Scientist: The target is a response regulator from Cytophagales, possibly just one domain of it. We start from a 76-residue minibinder.

Target: MHILVVDDLITDRFIVKKILQPEYHVTTLASAREAMAFASTRPFDIAILNVMLKDDLDGIDLLQDLREMKGPSFQAFAITCHVDDRRASLLLDSGFVEILKKPFDKDLFNRLLTKYRPAPTLVDAPKLRRRAA

Starting binder: SLTDEEVLEIIFKKIKKVFKKNGVDPNDNVKQEKYGKLLWRRYEYKEQGRKFTKEDREKEKKDYNLDENLVDELEQ

A model of the two together, with the target as the first chain:
Amino acid sequence: MHILVVDDLITDRFIVKKILQPEYHVTTLASAREAMAFASTRPFDIAILNVMLKDDLDGIDLLQDLREMKGPSFQAFAITCHVDDRRASLLLDSGFVEILKKPFDKDLFNRLLTKYRPAPTLVDAPKLRRRAA
Amino acid sequence: SLTDEEVLEIIFKKIKKVFKKNGVDPNDNVKQEKYGKLLWRRYEYKEQGRKFTKEDREKEKKDYNLDENLVDELEQ
């Protein structure tokens, strides 16, 4: 699984990459322009987009541009420092499937991600019923 | 010359060490983000030939509610 992260703050990109990289293939990019250039030639499964890129709501615009280019090939998660009910409704209506609050929470992300990929039918809960050797 | 990623590895490794020494959870993502930004800004100033002034520190401490002892130790 390849996760694209777009955030203009280099420390936030670094933290998310460090948290996710052991489990996922992660690409981090600083801007909408870098994201569009990358997406034009490379596939990804999940995009985590900072809603406020360079002090504007460019994250919604970026999602719309990525969707026009890539179609339904990926799912988009919004990430933001602050969210109220009105902003949450706007983000979901714009096509984000989940909204994450900073700081990044790996366990929450992993739980939410299961909604967008099928779990194995042989495991009612992950790895809790392993066969004895 | 070190890449930005290599510098960030050094920064966050230092943050974890200082946190452990001072009884702060080394995996606290809120505090890691806070102090990571602090150290990255000092690195950027140094690379630009800019001095990180006392006025910059006072604004930083006010804006982010920083523990001054942690800041002092991280700056060593």

Where is the site?

Colleague: It spans the target's helical residues I10 to I15, K18 and I19, plus loop residues L9 and K102 to F104. The binder faces it with helices 1 and 2. All structures and outcomes here are model predictions, untested by experiment.

Scientist: Each round alters the incumbent, the best binder so far. First is G36L, in helix 2, where glycine only grazes the target's T11.

Colleague: The modelled interaction gets much stronger, and this becomes the incumbent. Leucine reaches the target's T11, F14 and I15, probably filling a hydrophobic gap while also favoring the helix.

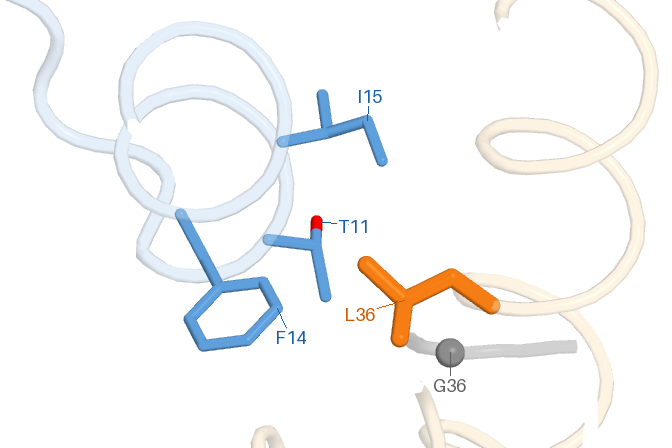
G36L with the target's T11, F14 and I15; close-ups show the old side chain in gray, the new in orange and target residues in blue. Dashes in these pictures mark polar contacts in a single prediction; the discussion ignores those that don't recur across predictions.

Scientist: What about E5Y, in helix 1? The glutamate rests against the target's F14.

Colleague: It is a far poorer predicted binder. Tyrosine touches the target's I10 and F14 and hydrogen-bonds to R13, but the binder's F12, E33 and L36 each lose a contact. Accommodating the ring may shift the interface.

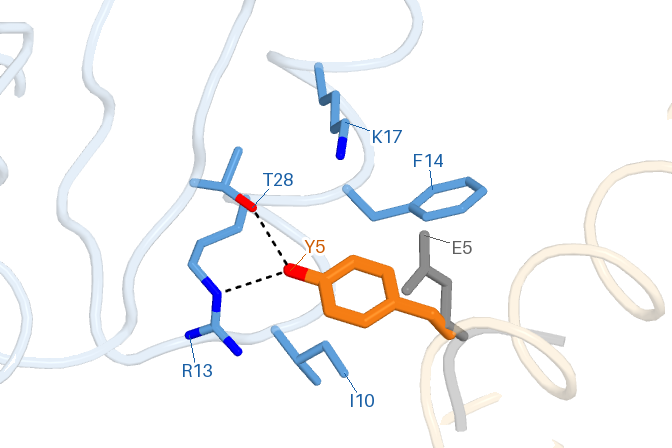
E5Y with the target's I10, R13 and F14.

Scientist: And L8S? This helix 1 leucine lies against the target's I10 and F14.

Colleague: That comes out behind in the prediction. Serine keeps F14 but loses I10, and is probably too small and polar to cover this surface.

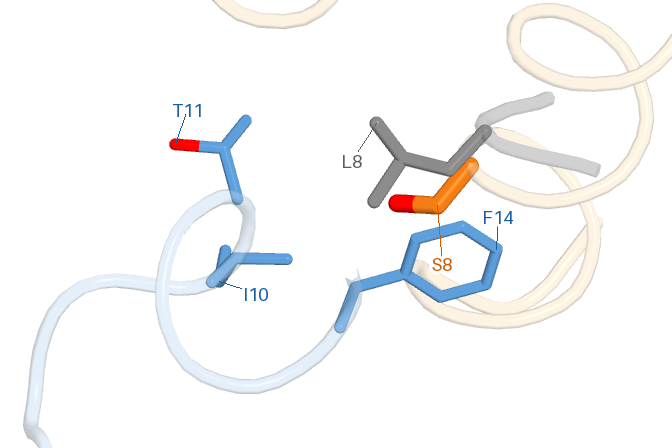
L8S with the target's I10, T11 and F14.

Scientist: Next is E33W, in helix 2. The glutamate touches the target's I15 and P103, hydrogen-bonds to the F104 backbone and sits near D12.

Colleague: The predicted effect is positive, so it is carried forward. Tryptophan gives up the backbone bond, but hydrogen-bonds to D12 and lies against P103. Replacing a like charge with a hydrogen-bond donor beside D12 likely helps.

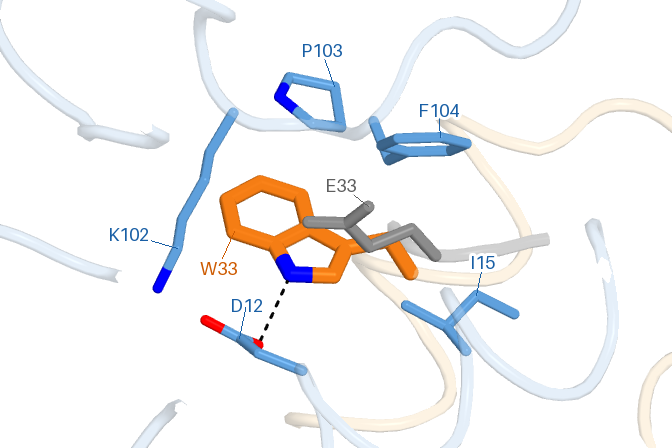
E33W with the target's D12, I15, P103 and F104.

Scientist: How does L36F fare? The leucine now contacts the target's T11 and F14.

Colleague: The modelled interaction weakens. Phenylalanine also reaches the target's I15, but the binder's F12 and Q32 lose hold of that residue. The ring may crowd its neighbors.

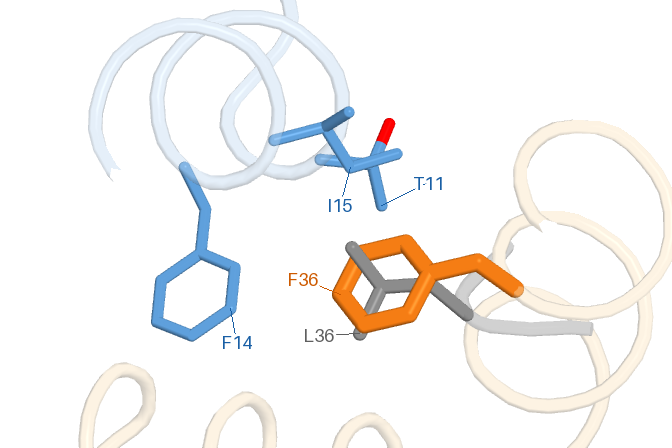
L36F with the target's T11, F14 and I15.

Scientist: Take E9F, in helix 1. The glutamate touches the target's F14 and forms a salt bridge with K18.

Colleague: It falls behind the incumbent in the prediction. The ring meets both residues but cannot pair with lysine's charge, which is the likely cost.

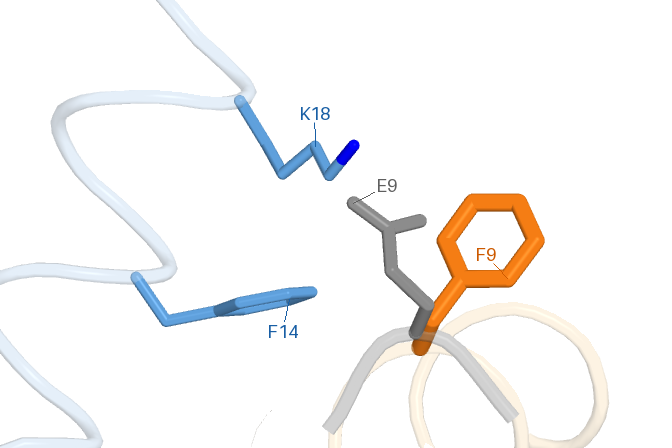
E9F with the target's F14 and K18.

Scientist: Now L8I with N29Y. The leucine touches the target's I10 and F14, and the asparagine, in helix 2, touches I19.

Colleague: Together they give a better predicted binder, the new incumbent. Isoleucine adds the target's T11, and tyrosine adds I15. Broader nonpolar coverage may explain it, though neither substitution can be credited alone.

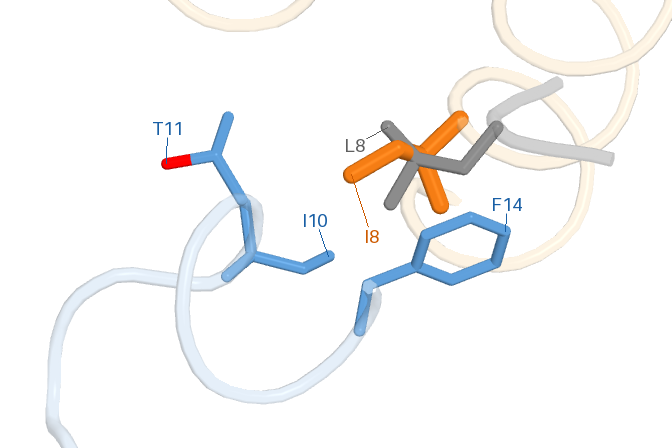
L8I with the target's I10, T11 and F14.

Scientist: What does Y29W do? The tyrosine spans the target's I15 and I19.

Colleague: The prediction is essentially unchanged, so tyrosine stays. Tryptophan keeps both contacts and adds the target's K18, suggesting that either ring covers what matters.

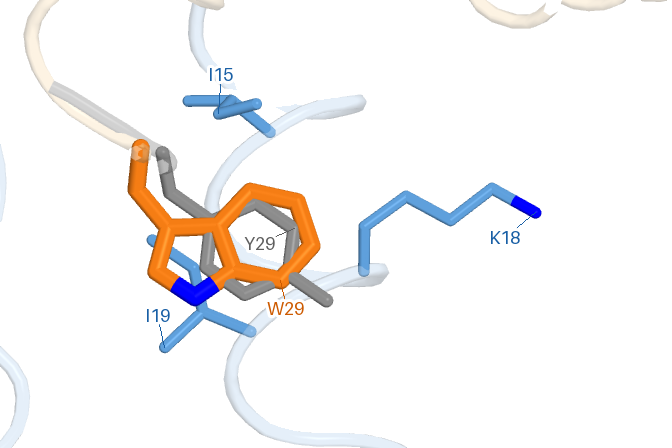
Y29W with the target's I15, K18 and I19.

Scientist: And F12L, in helix 1, where the ring lies against the target's F14 and K18?

Colleague: The predicted effect is negative. Leucine keeps F14 but trades K18 for I15, which the binder's Y29 no longer touches. A broad aromatic face may fit better here.

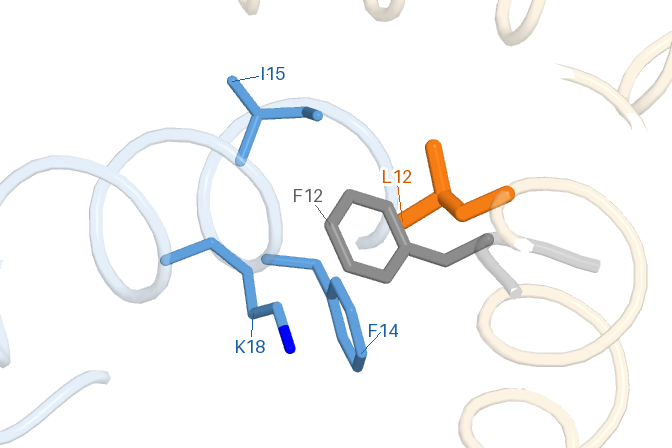
F12L with the target's F14, I15 and K18.

Scientist: Then F12H with K37L. Phenylalanine touches the target's F14 and K18, while the helix 2 lysine hydrogen-bonds to T11 and forms a salt bridge with D12.

Colleague: The modelled interaction gets much weaker. Histidine keeps the same partners but is more polar, and leucine touches T11 with neither polar bond. Losing those bonds plausibly hurts, but the two effects cannot be separated.

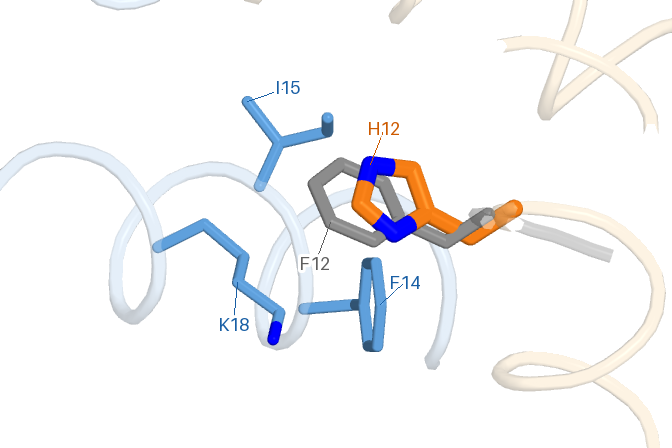
F12H with the target's F14, I15 and K18.

Scientist: What about Y29K, replacing the ring that covers the target's I15 and I19?

Colleague: It is a poorer predicted binder. Lysine keeps only I19, and the binder's K37 loses its hydrogen bond to the target's T11. A flexible, charged chain probably covers the isoleucines less well.

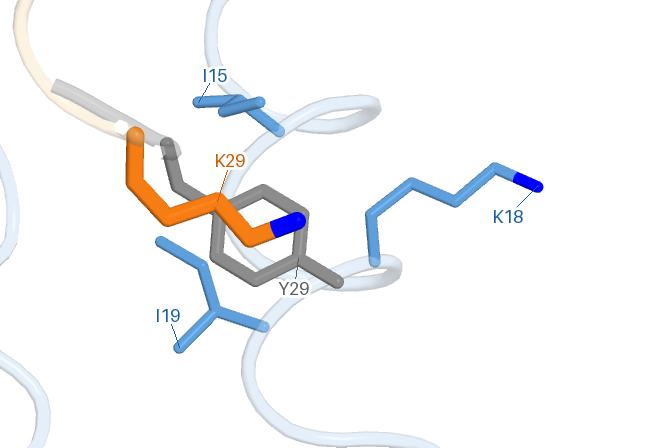
Y29K with the target's I15, K18 and I19.

Scientist: Consider E9G with Y29N. The glutamate touches the target's F14 and pairs with K18, and the tyrosine meets I15 and I19.

Colleague: The pair comes out behind in the prediction. Glycine hardly reaches F14 and has no salt bridge, while asparagine retains only I19. Either loss could be responsible.

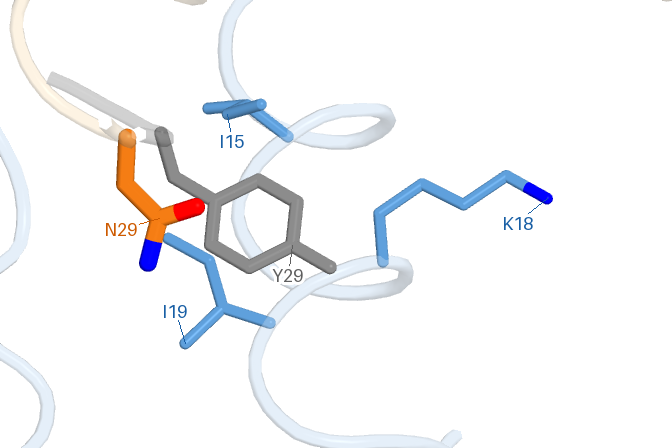
Y29N with the target's I15, K18 and I19.

Scientist: And F12A with W33Y? Phenylalanine touches the target's F14 and K18. Tryptophan hydrogen-bonds to D12 and now contacts I15, K102 and P103.

Colleague: The predicted effect is negative. Alanine loses K18, and tyrosine keeps the D12 bond but loses K102. Both side chains shrink, so reduced coverage at either position may be the cause.

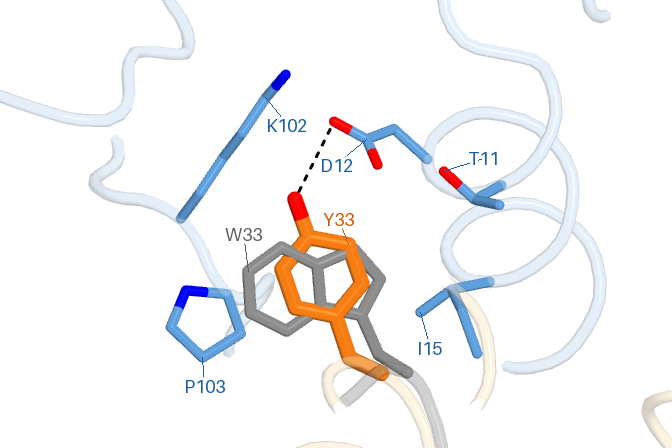
W33Y with the target's D12, I15, K102 and P103.

Scientist: How about I8T? The isoleucine sits against the target's I10, T11 and F14.

Colleague: The modelled interaction gets weaker. Threonine is similarly branched but loses T11. As with serine, a smaller, hydroxyl-bearing side chain seems to suit this spot poorly.

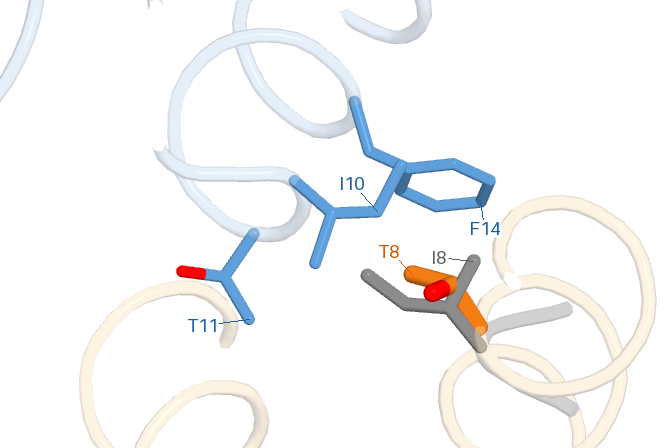
I8T with the target's I10, T11 and F14.

Scientist: Next, W33Y with W40H, both in helix 2. The binder's W33 bonds to the target's D12 and touches I15, K102 and P103, while W40 covers I10 and T11.

Colleague: That makes a poorer predicted binder. Tyrosine again loses K102, and histidine loses I10. Smaller rings may leave the site less covered, but neither substitution is isolated.

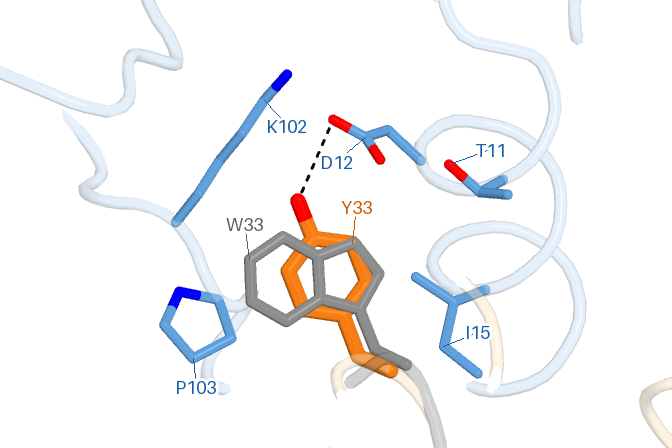
W33Y with the target's D12, I15, K102 and P103.

Scientist: What happens with Y29P, given tyrosine's contacts with the target's I15 and I19?

Colleague: It comes out behind in the prediction. Proline only brushes the target's I19 and F104. It probably lacks the reach, and may also disturb the helix.

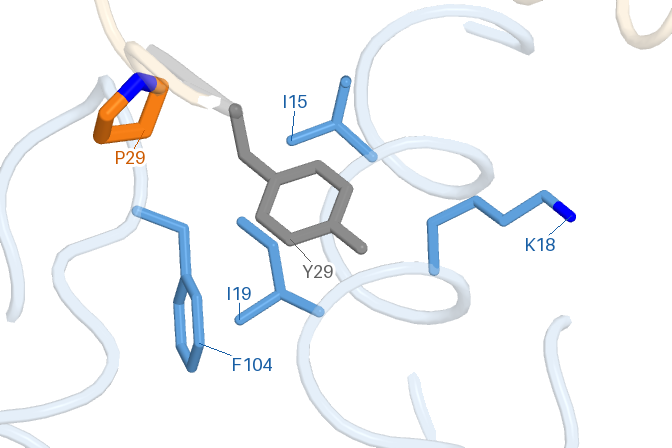
Y29P with the target's I15, I19 and F104.

Scientist: And D4E, in helix 1? The aspartate makes only glancing contact with the target's I10.

Colleague: The predicted effect is neutral, and the incumbent stays. Glutamate keeps the charge and the same faint contact, so this position seems peripheral.

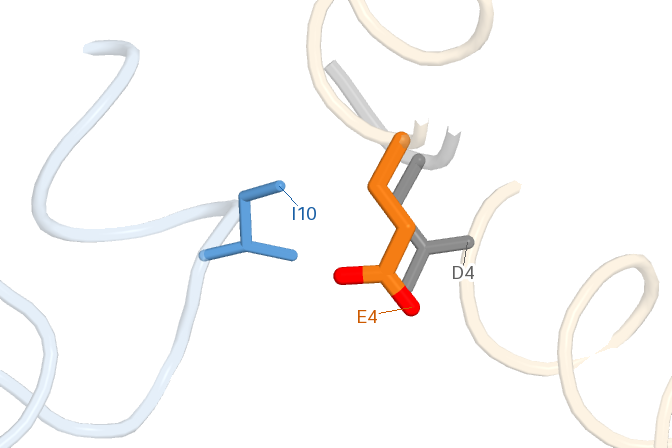
D4E with the target's I10.

Scientist: What of L36Q, where leucine meets the target's T11 and F14?

Colleague: The modelled interaction weakens, although glutamine touches the same residues. Tucking a polar amide against F14 likely costs favorable contact with water.

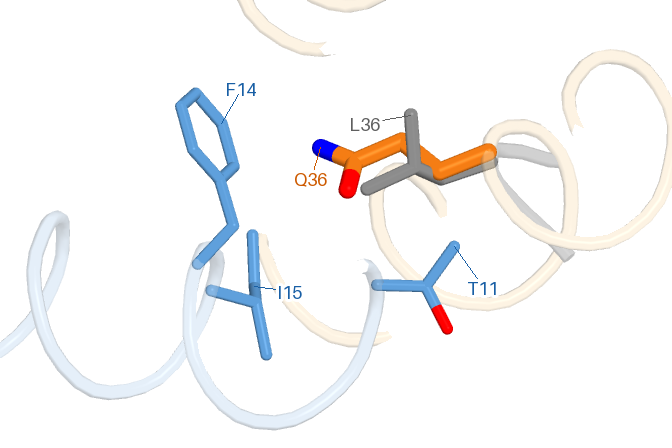
L36Q with the target's T11, F14 and I15.

Scientist: And E5F? The glutamate now just skims the target's I10 and R13.

Colleague: It is a poorer predicted binder. Phenylalanine gains contact with the target's I10 and F14, so the contacts don't explain the result. Tyrosine fared badly here too.

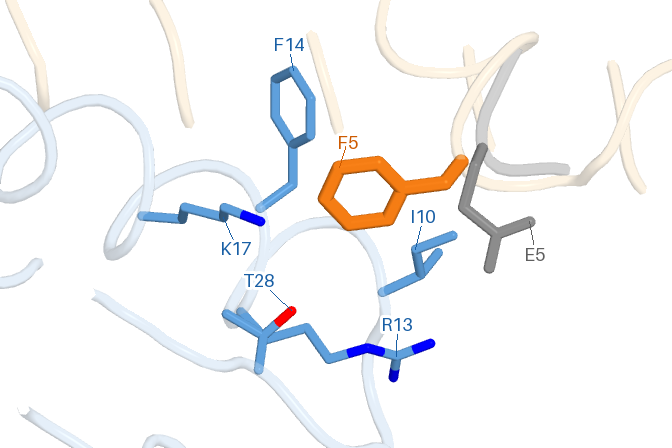
E5F with the target's I10, R13 and F14.

Scientist: Which design is best overall?

Colleague: The one carrying L8I, N29Y, E33W and G36L. It is a far better predicted binder than the start, and its interface is modelled with confidence.

Final binder: SLTDEEVIEIIFKKIKKVFKKNGVDPNDYVKQWKYLKLLWRRYEYKEQGRKFTKEDREKEKKDYNLDENLVDELEQ

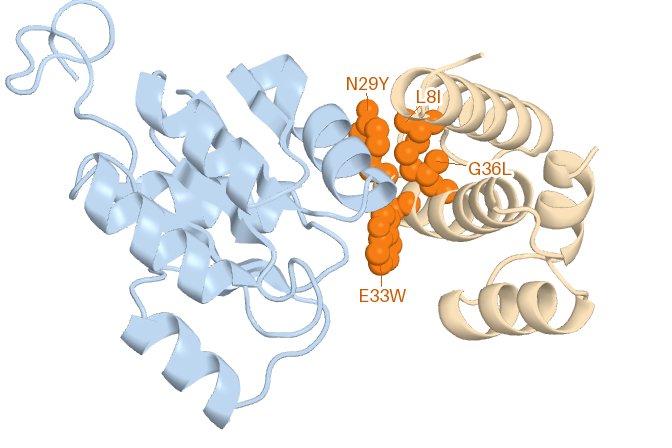
The final complex, with the target pale blue, the binder pale orange and side chains that differ from the start as orange spheres.

Scientist: So what does this target want from a binder?

Colleague: The predictions favor nonpolar cover around the target's I10, T11 and F14, with isoleucine at binder position 8, phenylalanine at 12 and leucine at 36. Tyrosine or tryptophan at 29 suits the target's I15 and I19, and tryptophan at 33 bonds to D12 while covering P103. Charges should be complementary, with the binder's E9 facing the target's K18 and its K37 facing D12. The binder's V30 and W40 complete the interface, though the case for K37 and W40 rests on paired substitutions, and V30 is never varied.

The predictions disfavor small polar residues at binder position 8, lysine or proline at 29, an acid beside the target's D12, and glycine or glutamine at 36. They also disfavor the aromatic rings tried at 5, 9 and 36, so extra bulk and contact are not enough by themselves.